# Mutating a nanobody against small ubiquitin-related modifier

Target, small ubiquitin-related modifier (SUMO): MSDTETKPSSQDGGDKKDGEYIKLKVIGQDSSEIHFKVKMTTHLKKLKESYSQRQGVPASTLRFLFEGQRIADNQTPKELGMEDEDVIEVYQEQTGGFWNH

Starting nanobody (VHH): EVQLVESGGGLVQPGGSLRLSCAASGFTFSKYAFSWVRQAPGKGLEWIGRIYRLGHTVYNPSLKSLVTISRDNSKNTLYLQMNSLRAEDTATYYCAKEKPGANLWWGPLHGLDYWGQGTTVTVSS

Modelled complex:
């Protein structure tokens, strides 16, 4: 057998490379929808700040949730398993009720 | 066509357990969040909980200790596990698909666009 080297089997399914951008839909309590393109490896602090600036409020007054879970400033789309077209829900930080997360 | 079909309802004794299923078809199941909702005879709709694309769950606080929602994306199926059932848990149980971008602030039922026909659970001795 003269050729023992073969092309590696391709395993590109599903994974985003570190430098790739995805679109995230940020949905506020007013039903507004703002789209952000973010790198898979970028801390989501910038998205939180950009959204808060557009809303005219400090970022500290808002909760940003993915999958019902708070997004911390230092988390990335890659760490959270985000994909293109994923949704971030935004709530007032002091919102009560049974949907308070 | 989007379809959701609940099953697993029936008669169960107080204190018993039951697992309901919801079979989905006509759309890419793994891309969506879903809710379970119930309606007791003569009562309004009561939201039970939501399961997100990655499997995280949020529950109605009054039911949180009694229920567990799960999903199996390989079978396009949702599950509702109910334990320690009481007569007051007698209801028709529905699964429902969430619209993308549904926000719980508008109410947990707001973003539900397709519903199953329901399966009936009767808790009685």
């Amino acid at each position: 057998m003269s050729d023992t080297e073969t092309k590696p089997s391709s395993q590109d399914g599903g994974d985003k490379k570190d430098g790739e951008y995805i679109k995230l839909k940020v949905i506020g309590q007013d039903s507004s929808e703002i789209h952000f393109k973010v790198k898979m490896t970028t801390h989501l602090k910038k998205l939180k700040e950009s959204y808060s600036q557009r809303q005219g409020v400090p970022a500290s007054t808002l909760r940003f949730l993915f999958e019902g879970q708070r997004i911390a400033d230092n988390q990335t789309p890659k760490e959270l398993g985000m994909e293109d077209e994923d949704v971030i829900e935004v709530y007032q930080e002091q919102t009560g009720g049974f949907w308070n997360h | 066509e989007v379809q959701l079909v609940e099953s697993g309802g029936g008669l169960v004794q107080p204190g018993g357990s039951l697992r309901l299923s919801c079979a989905a078809s006509g759309f890419t199941f793994s891309k969506y969040a879903f809710s379970w909702v119930r309606q007791a005879p003569g009562k309004g709709l009561e939201w039970i909980g939501r399961i997100y694309r990655l499997g995280h769950t949020v529950y109605n606080p009054s039911l949180k200790s009694l229920v567990t929602i799960s999903r199996d994306n390989s079978k396009n199926t949702l599950y509702l596990q109910m334990n320690s059932l009481r007569a007051e848990d007698t209801a028709t149980y529905y699964c429902a698909k969430e619209k993308p971008g549904a926000n719980l602030w508008w109410g947990p039922l707001h973003g539900l666009d397709y519903w199953g026909q329901g399966t009936t659970v009767t808790v009685s001795s």

At the start, the binder's CDR2 lay against an acidic patch containing target E67, E83, D86 and E89. Its CDR3 reached target strand residues I27, S31 and Y91, the loop residue Q29, and the tail around F98 and W99. Residues are numbered sequentially along each chain, not by an antibody scheme.

All structures and binding outcomes here were computed, and none was checked by experiment. Each design was built from and compared with the best one so far, called the reference.

## 1. G to L at position 101

Binder G101, in CDR3, only grazed target I27 and V87. With leucine there, the modelled interaction got stronger. L101 packed against both residues, probably covering a hydrophobic strand surface that glycine left open. Elsewhere, binder N103 changed hydrogen-bond partners, and binder R50 and Y52 lost their polar links to target E89. This design became the reference.

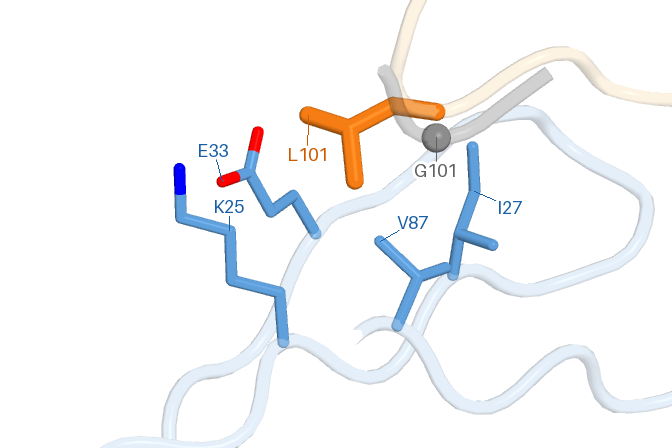
G to L at binder position 101, with the old residue in gray, the new one in orange, and target K25, I27, E33 and V87 in blue. Each close-up shows one of several predicted models, with close polar atoms joined by dashes; some don't hold up in repeat predictions, and the text doesn't count them.

## 2. H to V at position 56

Binder H56, in CDR2, hydrogen-bonded to target E67 and rested against E67 and Q69. The valine design was predicted to bind far more weakly. It could not be placed reliably on the target, perhaps because a short, nonpolar side chain offered this polar loop no hydrogen bond.

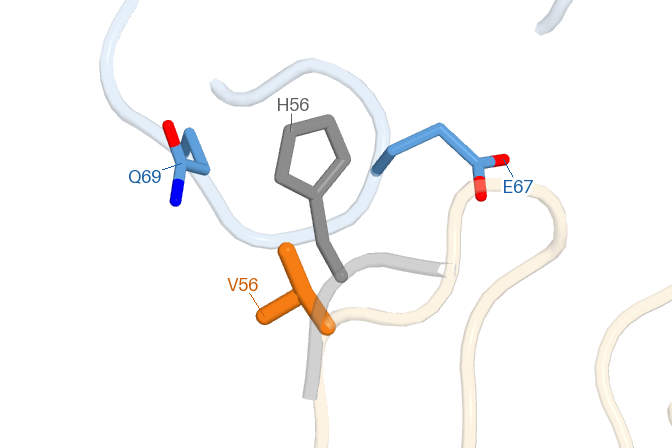
H to V at binder position 56, beside target E67 and Q69.

## 3. A to I at position 102, N to Q at 103, W to H at 105

In CDR3, A102 had no consistent partner, N103 hydrogen-bonded to target S31 and the Q29 backbone, and W105 lay against target Q29, Y91, T95 and G96. The calculation strongly disfavored the three mutations together. Binder I102 brushed target I27, Q103 moved onto target E89, and H105 kept only a faint contact with target Y91. Lost hydrogen bonds and a smaller ring were both plausible causes.

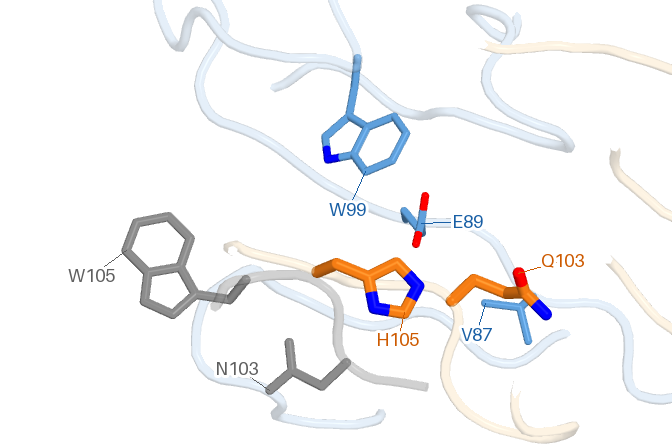
W to H at binder position 105 and N to Q at 103, with the old binder overlaid on the new pose near target V87, E89 and W99.

## 4. L to Y at position 54

Binder L54 nestled among target F66, E67 and G81 and made a backbone hydrogen bond to E67. Tyrosine was expected to hurt binding badly. No dependable pose emerged, but the longer, rigid ring may have been too large for the space.

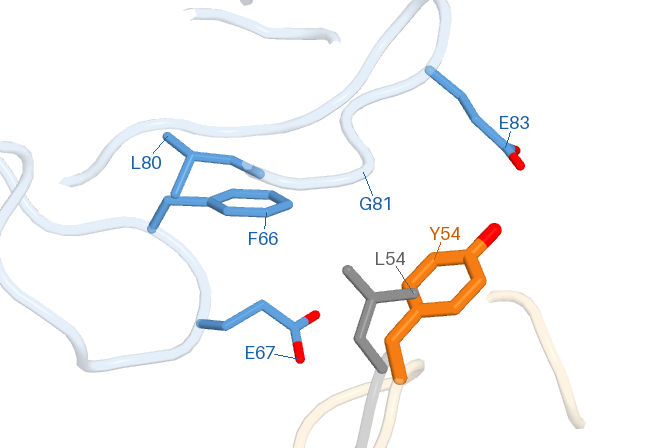
L to Y at binder position 54, overlaid on the earlier pose with target F66, E67, L80, G81 and E83.

## 5. Y to Q at position 52, H to N at 56, A to F at 102

Binder Y52 rested on target E67 and G68, H56 engaged target E67 and Q69, and A102 had no lasting contact. The modelled interaction became much weaker. Without a reliable pose the cause stayed uncertain, although removing two CDR2 rings from the same target loop could have contributed.

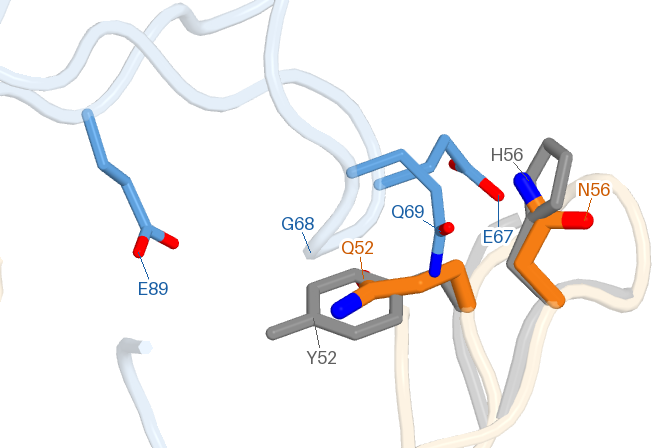
Y to Q at binder position 52 and H to N at 56, overlaid on the earlier pose with target E67, G68, Q69 and E89.

## 6. H to R at position 56, P to K at 100, A to V at 102

Of these binder residues, only H56 had steady partners, target E67 and Q69. The new design was predicted to bind more tightly. R56 hydrogen-bonded to the backbone of target E67 and G68 and lay along Q69. Binder K100 skimmed target E85, D86 and V87, and V102 skimmed target I27 and E89. Binder K31 also gained a salt bridge to target E83.

Added positive charge probably suited this acidic surface, though no single mutation could be credited. All three were carried into the new reference.

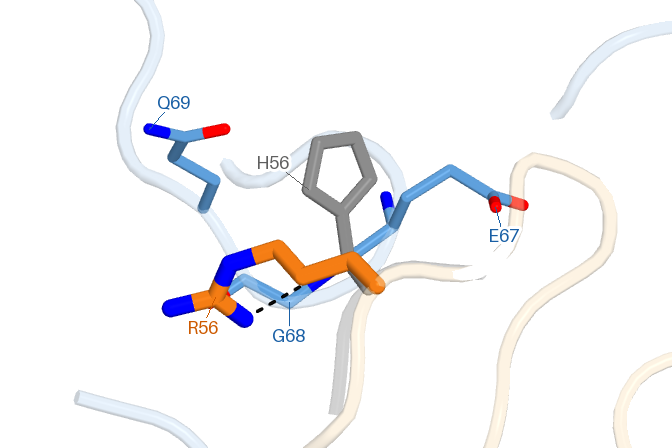
H to R at binder position 56, beside target E67, G68 and Q69.

## 7. L to V at position 104, W to L at 105, G to N at 107

Binder L104 made backbone hydrogen bonds to target Y91 and W99, W105 covered target Q29, Y91, T95 and G96, and G107 just reached target W99. This combination was heavily disfavored by the calculation. The binder shifted, leaving V104 with glancing contacts and N107 with no steady ones, while the L105 backbone bonded to target E89 and Y91. Binder framework residue W47 came away from target F98 and W99. The altered loop apparently could not hold its former position.

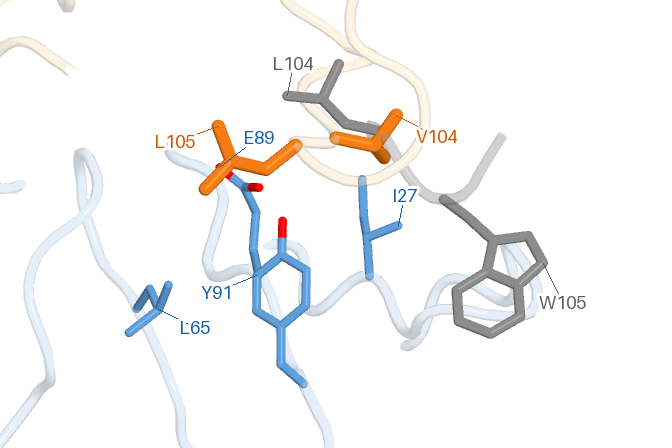
W to L at binder position 105 and L to V at 104, with the old binder overlaid on the new pose near target I27, L65, E89 and Y91.

## 8. W to R at position 105

Here binder W105, which spanned target Q29, Y91, T95 and G96, was mutated alone. Predicted binding fell sharply, and the model found no convincing pose. Arginine is long, but it probably could not replace the broad, flat packing surface of the indole ring.

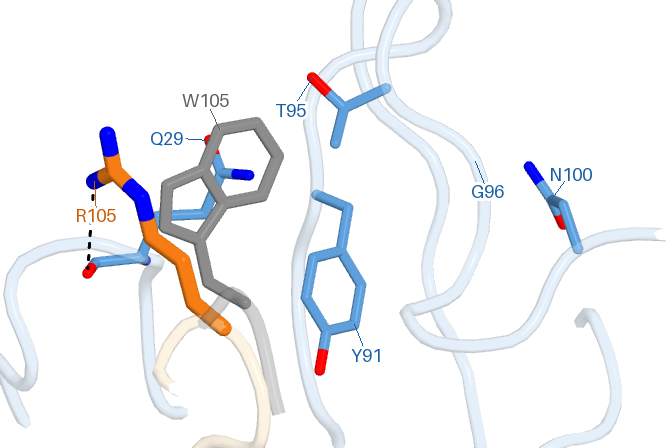
W to R at binder position 105, among target Q29, Y91, T95, G96 and N100.

## 9. L to G at position 101

In the reference, binder L101 touched target K25, I27, E33 and V87. Returning to glycine weakened the modelled interaction. Only light contacts with target I27 and V87 remained at this position, and new hydrogen bonds from binder N103 and L104 evidently did not compensate. As in design 1, covering this patch seemed to matter.

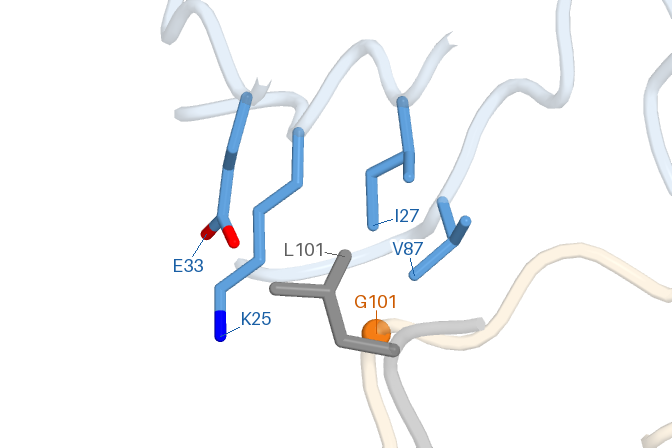
L to G at binder position 101, facing target K25, I27, E33 and V87.

## 10. V to A at position 102, N to I at 103, L to T at 104

Binder V102 grazed target I27 and E89, while N103 bonded to the target G28 backbone and lay against I27, Q29 and Y91. The binder's L104 backbone bonded to target Y91 and W99. The mutations were expected to hurt considerably. A102 brushed target E89, I103 met target I27 and S31 without a hydrogen bond, and T104 bonded to target E89 and Y91. Binder W47 and P61 both lost target F98, so the new bonds may have come at the expense of contact with the tail.

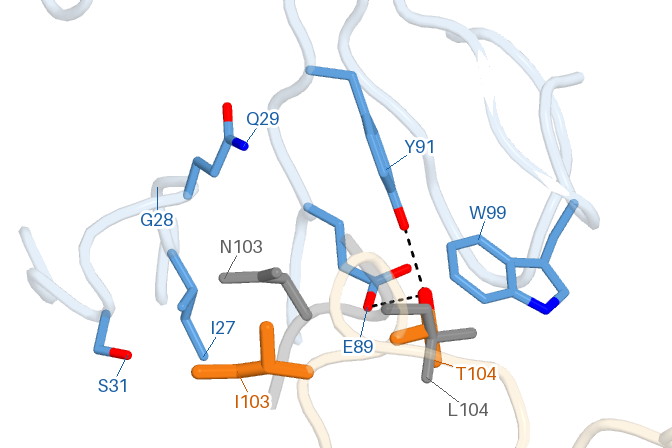
N to I at binder position 103 and L to T at 104, with target I27, G28, Q29, S31, E89, Y91 and W99.

## 11. N to I at position 103

This design changed only binder N103, the partner of target I27, G28, Q29 and Y91. It was predicted to bind much more weakly. I103 retained only target I27, the pose moved, and binder L104 lost its backbone bond to target Y91. Asparagine's amide probably helped to pin CDR3 to the target backbone, which a hydrocarbon side chain cannot do.

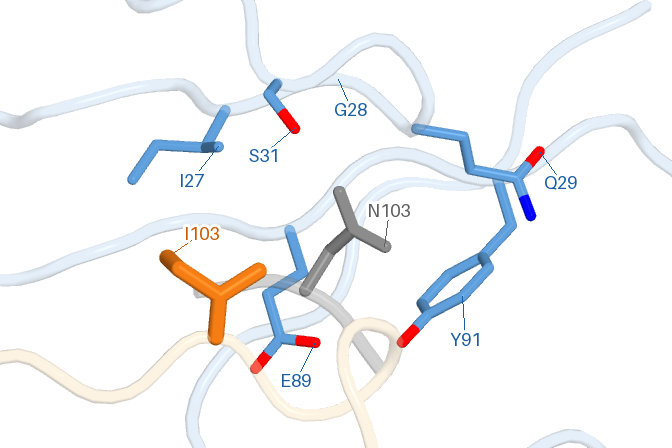
N to I at binder position 103, near target I27, G28, Q29, S31, E89 and Y91.

## 12. N to R at position 103

Arginine next replaced binder N103, which bonded to the target G28 backbone. The calculation disfavored it by a wide margin and gave no trustworthy pose. Since arginine can also donate hydrogen bonds, the position seemed to require the right size as well as polarity.

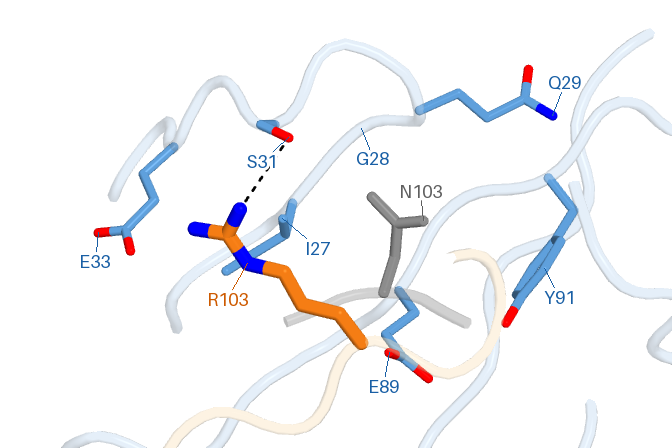
N to R at binder position 103, near target I27, G28, Q29, S31, E33, E89 and Y91.

## 13. K to Y at position 100, V to R at 102, L to V at 104

Binder K100 lightly touched target E85, D86 and V87, V102 brushed target I27 and E89, and the L104 backbone bonded to target Y91 and W99. The modelled interaction got far weaker, with no pose firm enough to explain why. As in designs 7 and 10, position 104 received a β-branched residue, but that change was never tested alone.

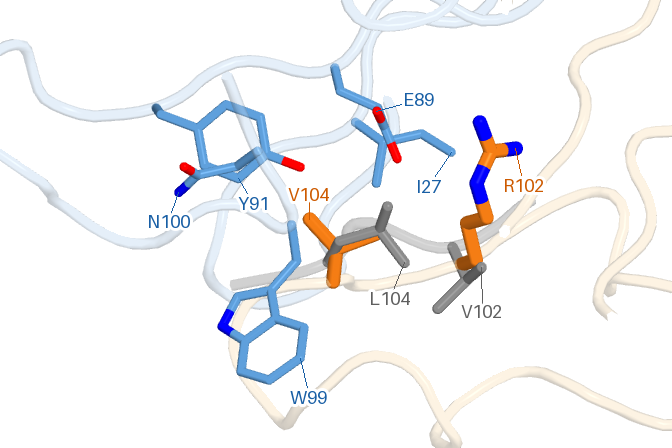
L to V at binder position 104 and V to R at 102, with target I27, E89, Y91, W99 and N100.

## 14. R to N at position 56

Binder R56 reached the backbone of target E67 and G68 and lay along Q69. Asparagine was expected to hurt greatly. N56 still touched target E67 but made neither hydrogen bond. Taken with the valine and histidine designs, this suggested a need for both reach and hydrogen bonding, perhaps aided by positive charge.

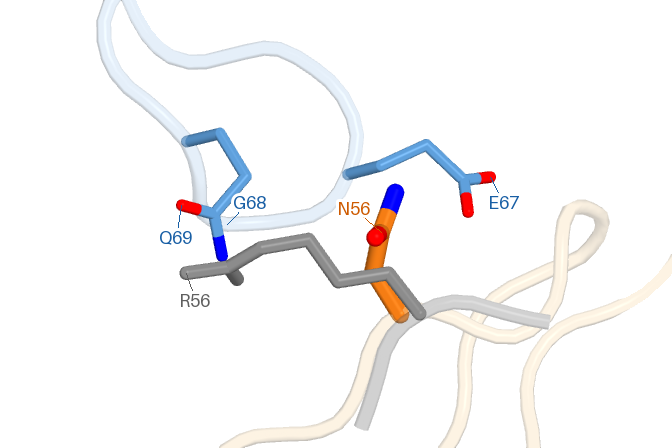
R to N at binder position 56, beside target E67, G68 and Q69.

## 15. R to V at position 56, N to I at 103, W to R at 105

Binder R56 held the target's E67 to Q69 loop, N103 bonded to target G28, and W105 covered target Q29, Y91, T95 and G96. The design was predicted to bind far more weakly and had no well-defined pose. Each new residue had already been disfavored alone, and together they probably disrupted both CDR2 and CDR3 contacts.

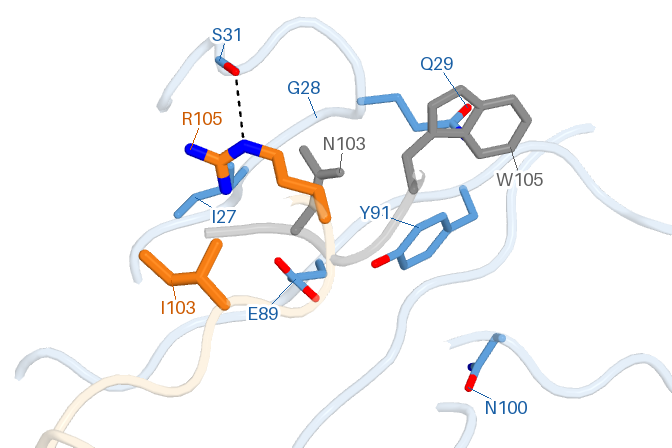
W to R at binder position 105 and N to I at 103, with target I27, G28, Q29, S31, E89, Y91 and N100.

## 16. L to Y at position 104

Binder L104 engaged target Y91 and W99 through backbone hydrogen bonds. Tyrosine was favored by the calculation. Y104 kept both bonds and added packing against target E89, while binder N60 regained contact with target F98. The ring probably supplied extra surface without disturbing the loop. This design became the reference.

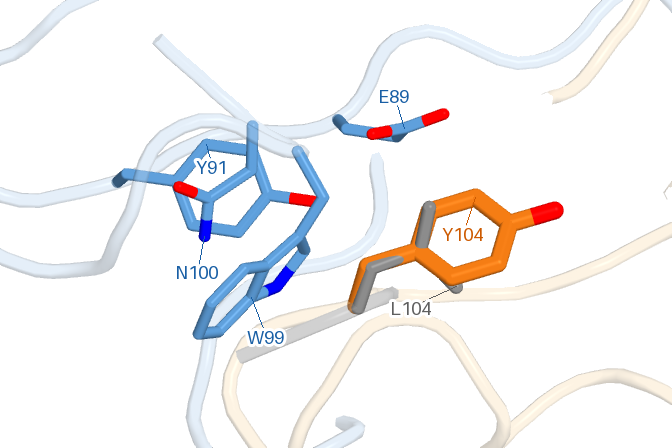
L to Y at binder position 104, among target E89, Y91, W99 and N100.

## 17. N to I at position 103

With Y104 beside it, binder N103 bonded to the backbone of target I27, G28 and V90 and rested against I27, G28 and Y91. Isoleucine made the modelled interaction weaker, though by less than in design 11. I103 packed against target I27, G28, E89 and Y91 but formed none of those bonds. The broader packing may have softened their loss.

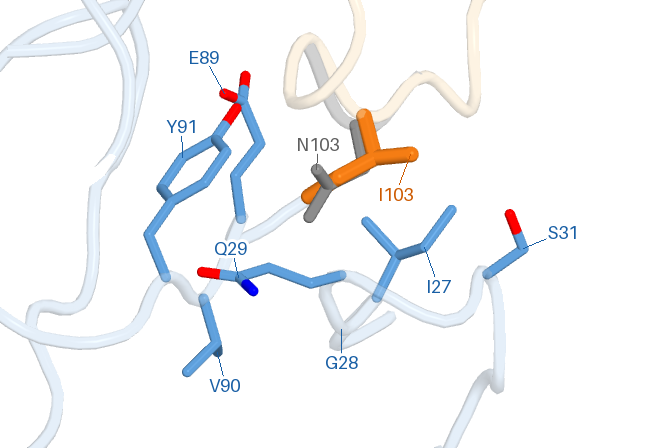
N to I at binder position 103, near target I27, G28, Q29, S31, E89, V90 and Y91.

## 18. Y to H at position 52

Binder Y52 lay across target E67 and G68. With histidine, the design was expected to bind much more weakly, and its placement was uncertain. The smaller, more polar ring may have covered this loop poorly, as might the glutamine in design 5.

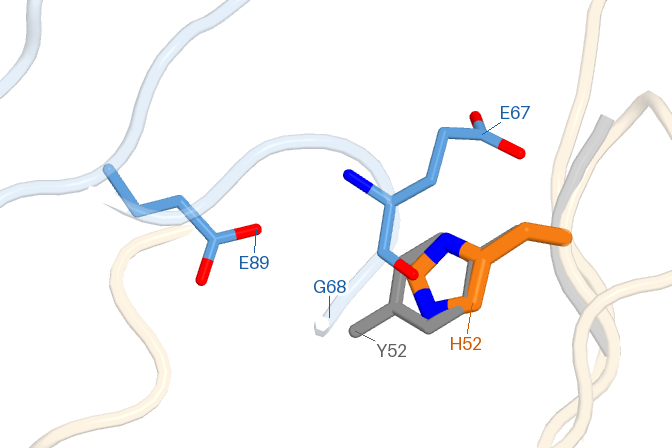
Y to H at binder position 52, overlaid on the earlier pose with target E67, G68 and E89.

## The final design and what the target wants

Design 16 was the best overall: EVQLVESGGGLVQPGGSLRLSCAASGFTFSKYAFSWVRQAPGKGLEWIGRIYRLGRTVYNPSLKSLVTISRDNSKNTLYLQMNSLRAEDTATYYCAKEKKLVNYWWGPLHGLDYWGQGTTVTVSS

It differed from the start by R56, K100, L101, V102 and Y104. Its interface was modelled with confidence, and it was predicted to bind far more tightly than the starting nanobody.

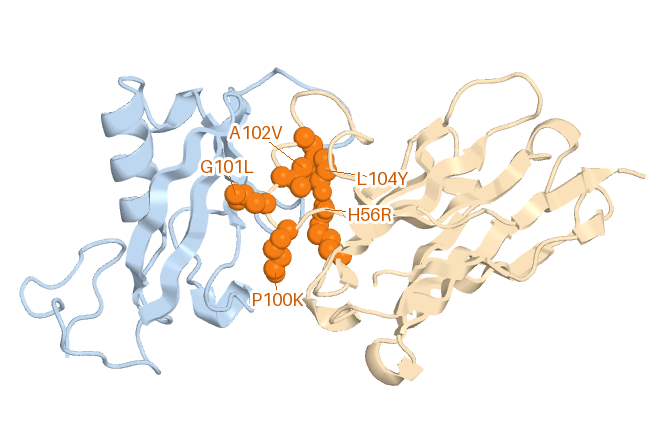
The final complex, with the target in pale blue, the binder in pale orange, and side chains that differ from the start as orange spheres.

In the binder's CDR2, the predictions favored tyrosine at 52 over target E67 and G68, leucine at 54 against target F66 and G81, and a long hydrogen-bond donor, arginine, at 56. Binder R53 formed salt bridges with target E83 and D86, and framework W47, N60 and P61 met the target's aromatic tail, although these four positions were never varied.

In CDR3, they favored hydrophobic leucine at 101 over target I27 and V87, compact asparagine at 103 to bond with the target backbone, tyrosine at 104 against target E89, and broad tryptophan at 105 across target Q29 and Y91. Binder K100 and V102 made only marginal contacts, and their separate value remained unknown.

The calculations argued against glycine at 101, short side chains at 56, histidine at 52, tyrosine at 54, and every replacement tried for N103 or W105. Although the site was acidic, arginine was strongly disfavored at both 103 and 105, so positive charge appeared useful only where the side chain also fitted the local shape.